# Substitutions in a minibinder against a FAS1 domain-containing protein

A tyrosine on a target helix lies against the leucines and an arginine of the starting design, a 75-residue, two-helix minibinder. The target is a FAS1 domain-containing protein from Didymodactylos carnosus. All structures here are models, and every effect on binding comes from calculation, not experiment.

Target: MSSVGTTDIDYLTALFDPSRSYENIIKQFNSGILYYYNDPTEFIQSINMNKNKQLTAFIPSECATQLVPKLNELVQIDSIYIDNNDNIKDLAKKYTKVRLFNKNVLGSQLILVQIKNLTNQGDAYKQSNDNSLANLYYNEATELCKGLS

Starting binder: MSEEEEEEELELELEYVKEALDILSRLKKRAKELTVEKNNKKDIKEVKKQKIIDDISKYLSLLARVLEFIEELRR

Here is the predicted structure of the unmutated complex.
Amino acid sequence: MSSVGTTDIDYLTALFDPSRSYENIIKQFNSGILYYYNDPTEFIQSINMNKNKQLTAFIPSECATQLVPKLNELVQIDSIYIDNNDNIKDLAKKYTKVRLFNKNVLGSQLILVQIKNLTNQGDAYKQSNDNSLANLYYNEATELCKGLS
Amino acid sequence: MSEEEEEEELELELEYVKEALDILSRLKKRAKELTVEKNNKKDIKEVKKQKIIDDISKYLSLLARVLEFIEELRR
Repeated sequence: MSSVGTTDIDYLTALFDPSRSYENIIKQFNSGILYYYNDPTEFIQSINMNKNKQLTAFIPSECATQLVPKLNELVQIDSIYIDNNDNIKDLAKKYTKVRLFNKNVLGSQLILVQIKNLTNQGDAYKQSNDNSLANLYYNEATELCKGLS
Repeated sequence: MSEEEEEEELELELEYVKEALDILSRLKKRAKELTVEKNNKKDIKEVKKQKIIDDISKYLSLLARVLEFIEELRR
């Protein structure tokens, strides 16, 4: 894999799935903006390597008590999505980046976040007067909306 | 399912709908702005994009009704 030039995507999602519960769901997404990890060391290493980006993290509730305090302090982490269960409600009250979601709609939640990321990237190119690239990202975000129905 | 569990599920649904409305409304605005620019240059390919924008508008209207329904249940 070669990273040539300076045109990296600035808005990314990292999904930590150590139990491999979601492997089939993530096949539907663009690997350039959704990164999938089942190893905790690789997950944390990826977040640390992307300090100049805006990251959305999805983590299982079973890992939340250990991971949320660390992730919430990182400037590159914009939001932390956790499937709701009885043991983590207080984390959402304590940590401002935590967002709870219904595990049954993980696919739709991921699609919404990807739409947000692509729209944000389009806005960044529009602000720098690169309307052709901005339109590319807005069109891709618009195509993803079909997955919400 | 207890009343407390039903309220918690409604809270999750409310937050999801609010997030979806915010994200999709912003995308609709951006897509509509670019479509209008190209239509002024008579780019016929933009007709397909206008249909998608209309579909997003219908979805936003549905989400707004779901939001109103959830808010009524929580009163």

Each mutant carries substitutions in the binder and is compared with the incumbent, the best design up to that point.

1. Binder Tyr16 rests on the target's Ser108, Gln109 and Leu112, and Ile23 on its Leu112, Ile115 and Lys116. What does Y16V+I23M do? Predicted binding is much weaker, and the starting design stays. The mutant cannot be placed reliably on the target. Losing the broad ring or the branched isoleucine could each be responsible.

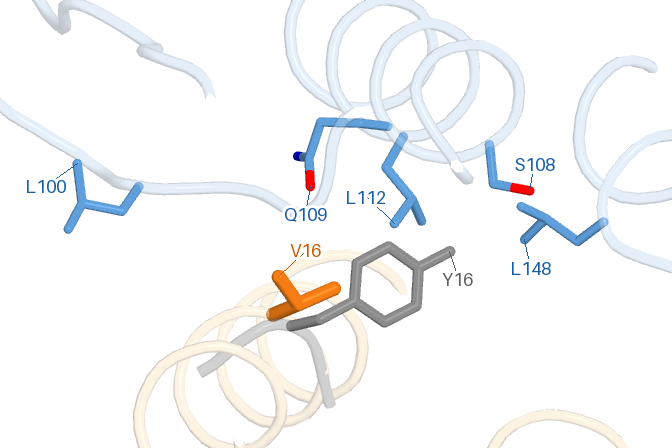
Y16V near target Ser108, Gln109 and Leu112, with the old side chain gray, the new one orange and target residues blue. Here and below, any dashes link polar atoms that lie close in one sampled model; some don't hold up in repeat predictions, and the text doesn't count them.

2. Binder Glu13 has no lasting contact, while Glu19 hydrogen-bonds to target Tyr81 and Gln109. How does E13D+E19L fare? It ranks far lower and is dropped. No dependable binding geometry emerges. Leucine cannot form hydrogen bonds through its side chain, making position 19 the likelier cause.

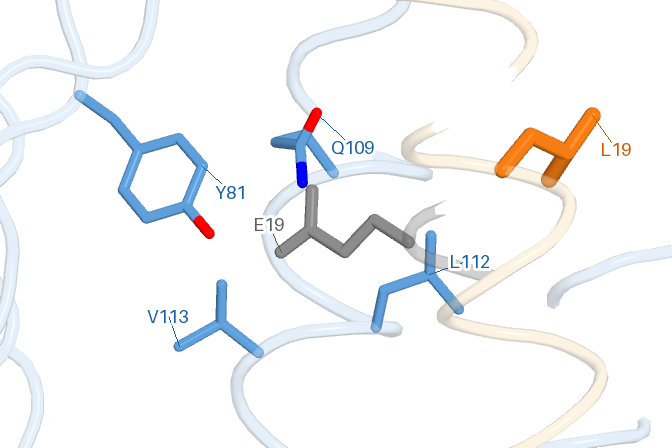
E19L, laid onto the earlier design's pose, near target Tyr81 and Gln109.

3. Binder Leu12 sits against target Asn84, Leu100 and Phe101, and Lys49 only grazes Asn135 and Asn139. What follows from L12I+K49F? The modelled interaction gets stronger, and this mutant becomes the incumbent. Ile12 keeps the same partners, while Phe49 settles against target Asn139. The ring plausibly adds buried surface, though either substitution may contribute.

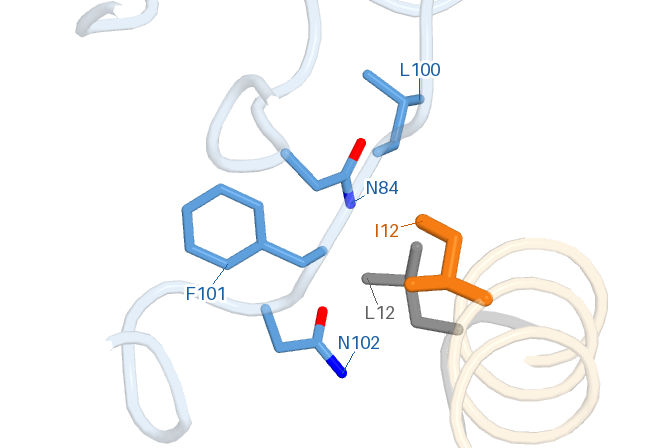
L12I beside target Asn84, Leu100 and Phe101.

4. With binder Glu19 bonded to target Tyr81 and Gln109, and Leu34 touching target Asn135, what is the effect of E19D+L34I? Predicted binding is essentially unchanged, so the incumbent stands. Asp19 trades its hydrogen bonds for a salt bridge to target Arg99, and Ile34 also reaches Tyr138. Gains and losses may cancel.

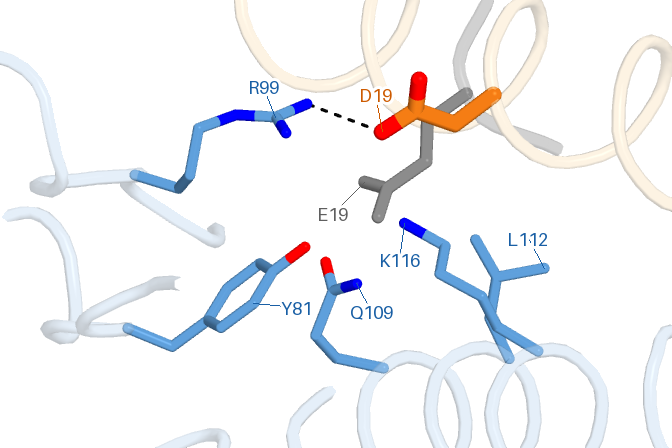
E19D among target Tyr81, Arg99 and Gln109.

5. Binder Tyr16 now hydrogen-bonds to target Ser108 and lies on Val105, Gln109 and Leu112, while Glu19 still bonds to Tyr81 and Gln109. Where does Y16S+E19I rank? It ranks far lower and is discarded. Both new residues scarcely reach the target, and binder Ile12 loses target Phe101. Removing the ring and the polar bonds together probably loosens this end of the interface.

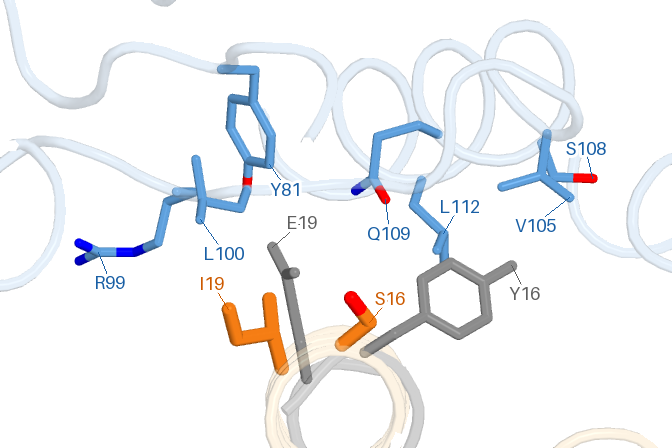
Y16S+E19I near target Tyr81, Ser108, Gln109 and Leu112.

6. Binder Glu8 forms a salt bridge with target Lys89, and Ala31 just brushes target Thr142. What happens with E8H+A31Q? Predicted binding is improved, and the mutant takes over as incumbent. His8 leans on Lys89 without the salt bridge, while Gln31 touches target Tyr138 and hydrogen-bonds to Asn139 and Thr142. The longer amide seems to bridge a gap to polar partners, although its share of the gain is not isolated.

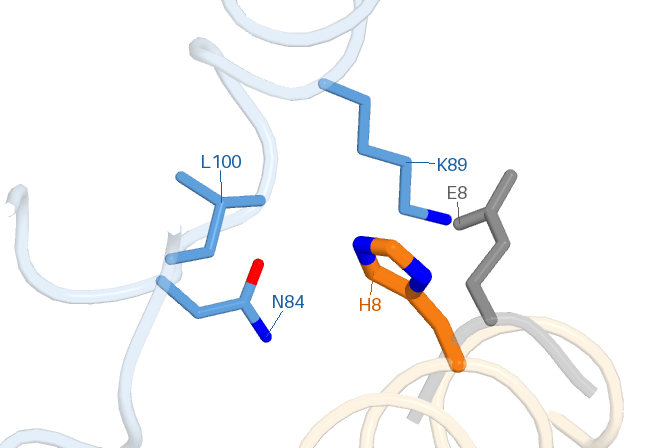
E8H near target Asn84, Lys89 and Leu100.

7. Binder Glu6 and Glu15 make no regular contact, whereas Arg26 hydrogen-bonds to target Asn120 and pairs with Asp123. How does E6I+E15D+R26L compare? It is predicted to be neutral and is not kept. Ile6 and Asp15 remain off the target, and Leu26 rests on target Thr119. That packing may offset the lost polar bonds.

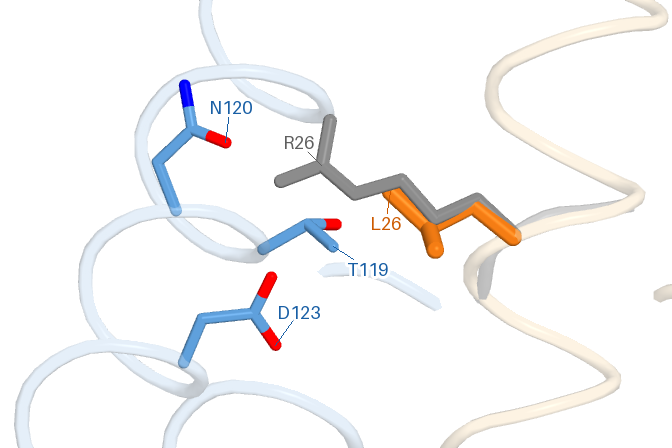
R26L beside target Thr119, Asn120 and Asp123.

8. None of binder Lys42, Ile44 and Lys48 holds a steady contact with the target. What comes of K42N+I44P+K48Y? Predicted binding is stronger, making this the new incumbent. Tyr48 lies against target Glu143 and hydrogen-bonds to it and Lys146, while Asn42 and Pro44 stay clear. The tyrosine probably extends the interface, but the other two could help shape the start of the second helix.

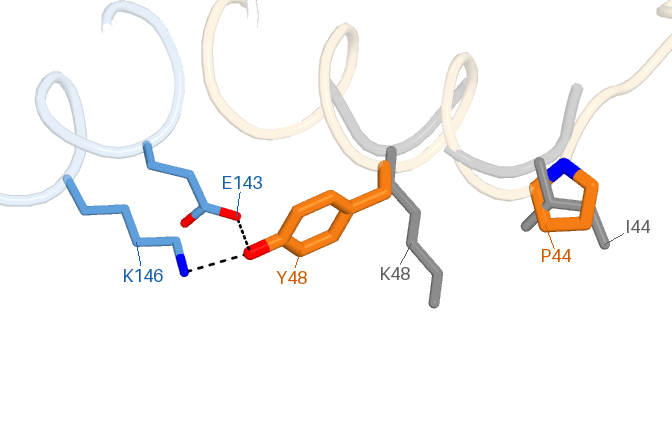
K48Y+I44P, with target Glu143 and Lys146.

9. Binder Glu15, Asp54 and Asp55 also lack persistent target contacts. What does E15D+D54E+D55P bring? The modelled interaction gets weaker, and the incumbent remains. The new residues make no contacts either, but binder Tyr48 loses target Glu143. A proline inside the second helix may distort it and displace that tyrosine.

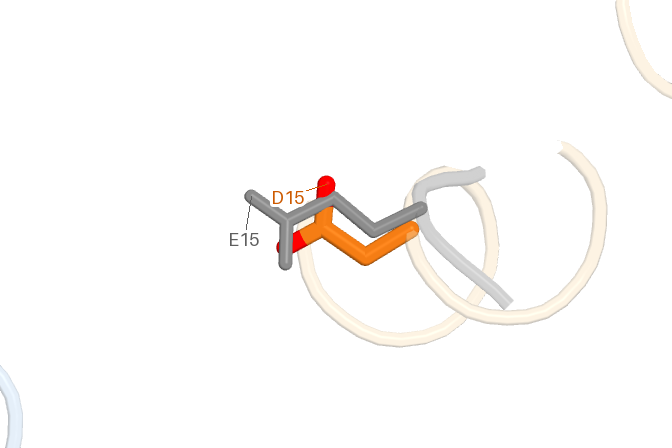
E15D, with no target residue near enough to draw.

10. Neither binder Ser2 nor Leu67 engages the target. How does S2T+L67E perform? Predicted binding is sharply reduced, and the mutant is set aside. Both positions remain out of contact, while binder Glu9 and Ile12 lose target Asn102. Direct contacts do not explain so large a drop. A charge at 67 may upset packing between the binder's own helices.

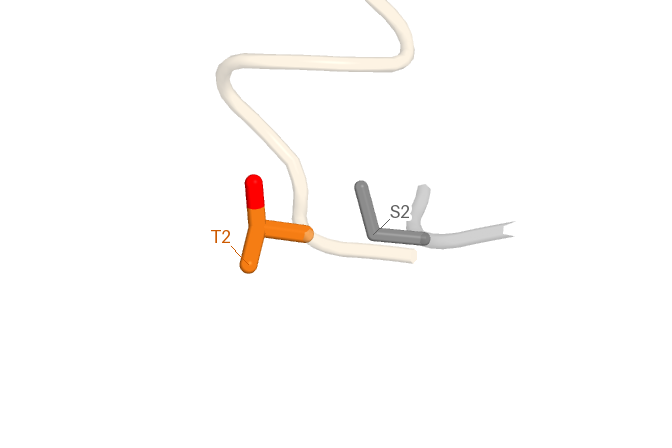
S2T, with no target residue within drawing range.

11. Binder Glu19 now touches target Leu112 and pairs with Lys116. Phe49 covers target Asn139, Thr142 and Glu143, and Ile56 meets Cys145 and Leu148. What about E19D+F49E+I56L? It ranks lower and is not adopted. Asp19 switches to target Arg99, Leu56 keeps both partners, and Glu49 retains only Thr142. Binder Tyr48 also loses target Glu143. Replacing a ring with an acid near that glutamate is the likeliest cost.

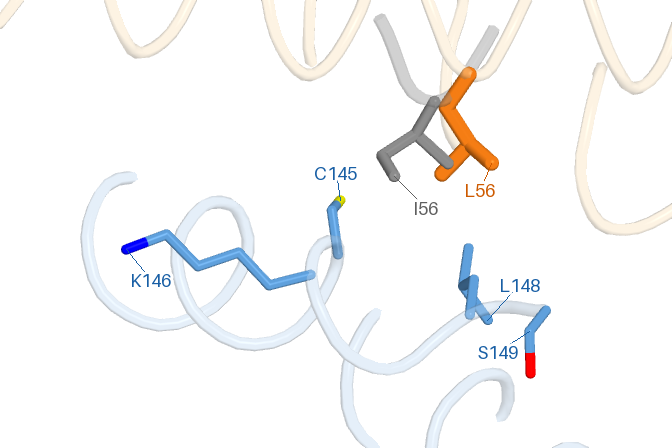
I56L beside target Cys145 and Leu148.

12. Binder Tyr16 contacts target Ser108, Gln109 and Leu112, and Leu27 nestles against Tyr138, Ala141 and Thr142. What results from Y16F+L27P? The pair is predicted to be strongly deleterious, leaving the incumbent in place. The binder shifts on the target, Phe16 exchanges Ser108 for Val105, and Pro27 misses Tyr138. Proline probably disrupts the helix and underfills the site, though the missing hydroxyl may also count.

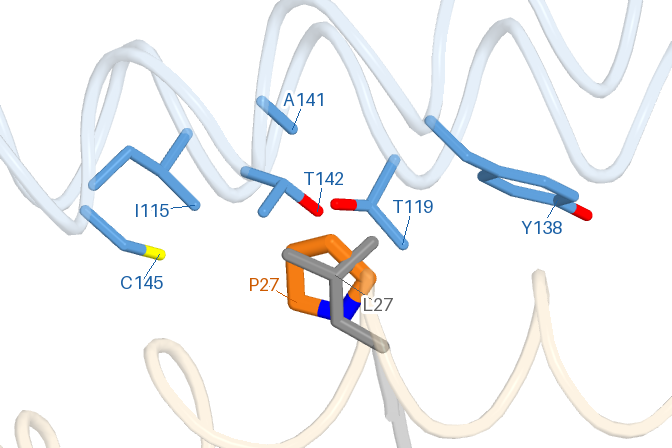
L27P near target Tyr138, Ala141 and Thr142.

13. Binder Ile12 touches target Asn84, Leu100, Phe101 and Asn102, Glu13 skims Asn102, and Arg26 bonds to Asn120 and Asp123. Where does I12V+E13D+R26L land? It ranks about level with the incumbent, which is retained. Val12 keeps the same neighbours, Asp13 hydrogen-bonds to target Asn102, and Leu26 meets Thr119. Tolerance of E13D here strengthens the suspicion against E19L in mutant 2.

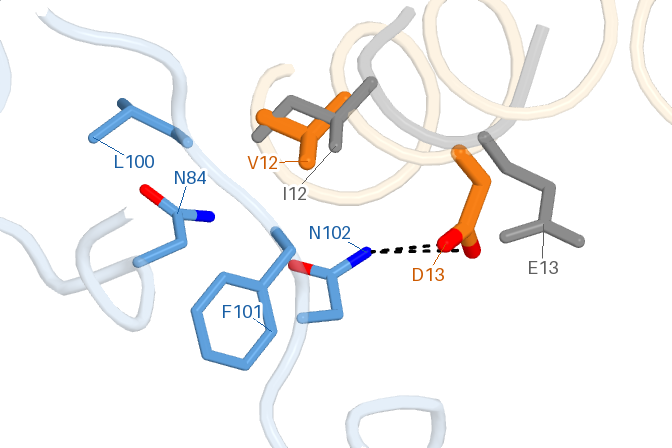
I12V+E13D beside target Leu100, Phe101 and Asn102.

14. Binder Arg26 reaches target Asn120 and Asp123, next to Leu27 on target Tyr138, Ala141 and Thr142. What does R26L+L27A do? The modelled interaction gets much weaker, and the mutant is rejected. Its placement on the target is uncertain. Since R26L appears in neutral mutants, the likely cause is alanine leaving a hollow where leucine sat.

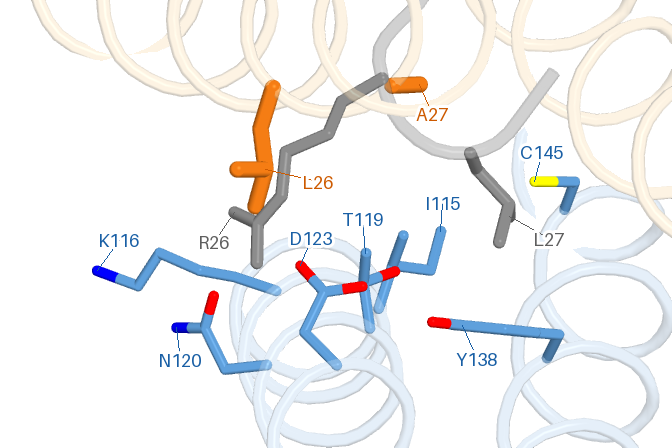
R26L+L27A near target Thr119, Asp123 and Tyr138.

15. Binder Glu15 has no stable partner, and Arg26 still bonds to target Asn120 and Asp123. How does E15D+R26L turn out? Predicted binding is about the same, and the incumbent holds. Asp15 stays free and Leu26 again lies on target Thr119, suggesting that the arginine's salt bridge is replaceable.

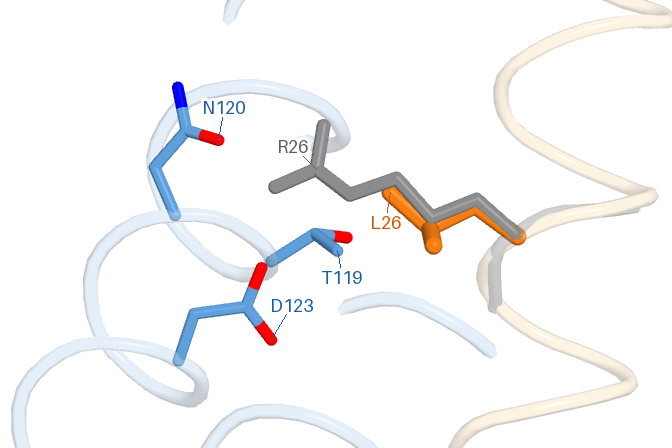
R26L with target Thr119, Asn120 and Asp123.

16. Binder Glu15 and Glu46 both lack a consistent hold on the target. What is the result of E15D+E46N? The pair is predicted to be neutral and is not carried forward. Neither new residue gains a contact, as might be expected of mild polar changes outside the interface.

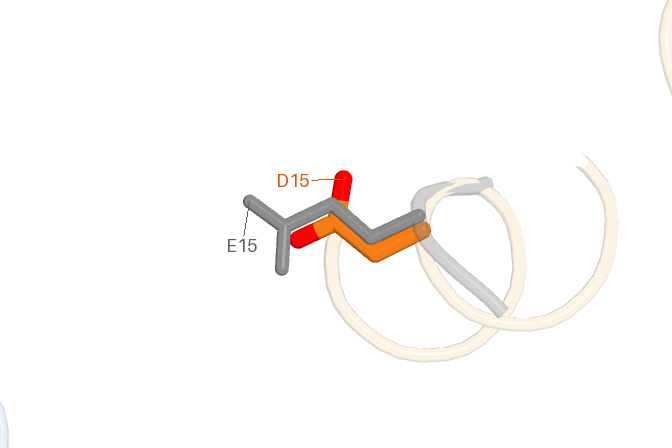
E15D, with no target residue close enough to show.

The best design is mutant 8, which combines E8H+L12I+A31Q+K42N+I44P+K48Y+K49F. It ranks far higher than the starting design, and its interface is modelled with confidence.

Final binder: MSEEEEEHELEIELEYVKEALDILSRLKKRQKELTVEKNNKNDPKEVYFQKIIDDISKYLSLLARVLEFIEELRR

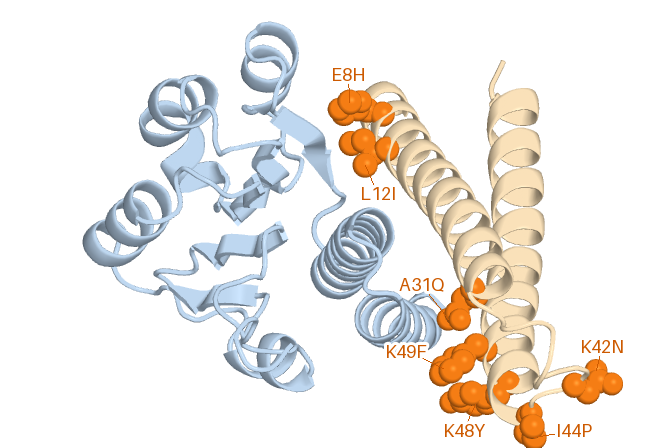
The final complex, with the target pale blue, the binder pale orange and side chains that differ from the start as orange spheres.

The predictions favor a nonpolar stripe along the binder's first helix. It needs a branched aliphatic residue at 12 against target Leu100 and Phe101, and leucine at 27 against target Tyr138 and Ala141. Tyr16 and Ile23, facing target Leu112 and Ile115 respectively, also seem worth keeping, though neither is changed alone. Position 19 appears to prefer an acid, while 26 accepts arginine or leucine.

Around target Asn139, Thr142, Glu143 and Lys146, the favored designs supply an amide at binder position 31 and aromatic rings at 48 and 49, each introduced alongside other substitutions. Binder Ile56 adds nonpolar contact with target Cys145 and Leu148.

The predictions argue against small residues at 16 or 27, aliphatic residues at 19, acids at 49 or 67, and proline in the middle of either helix.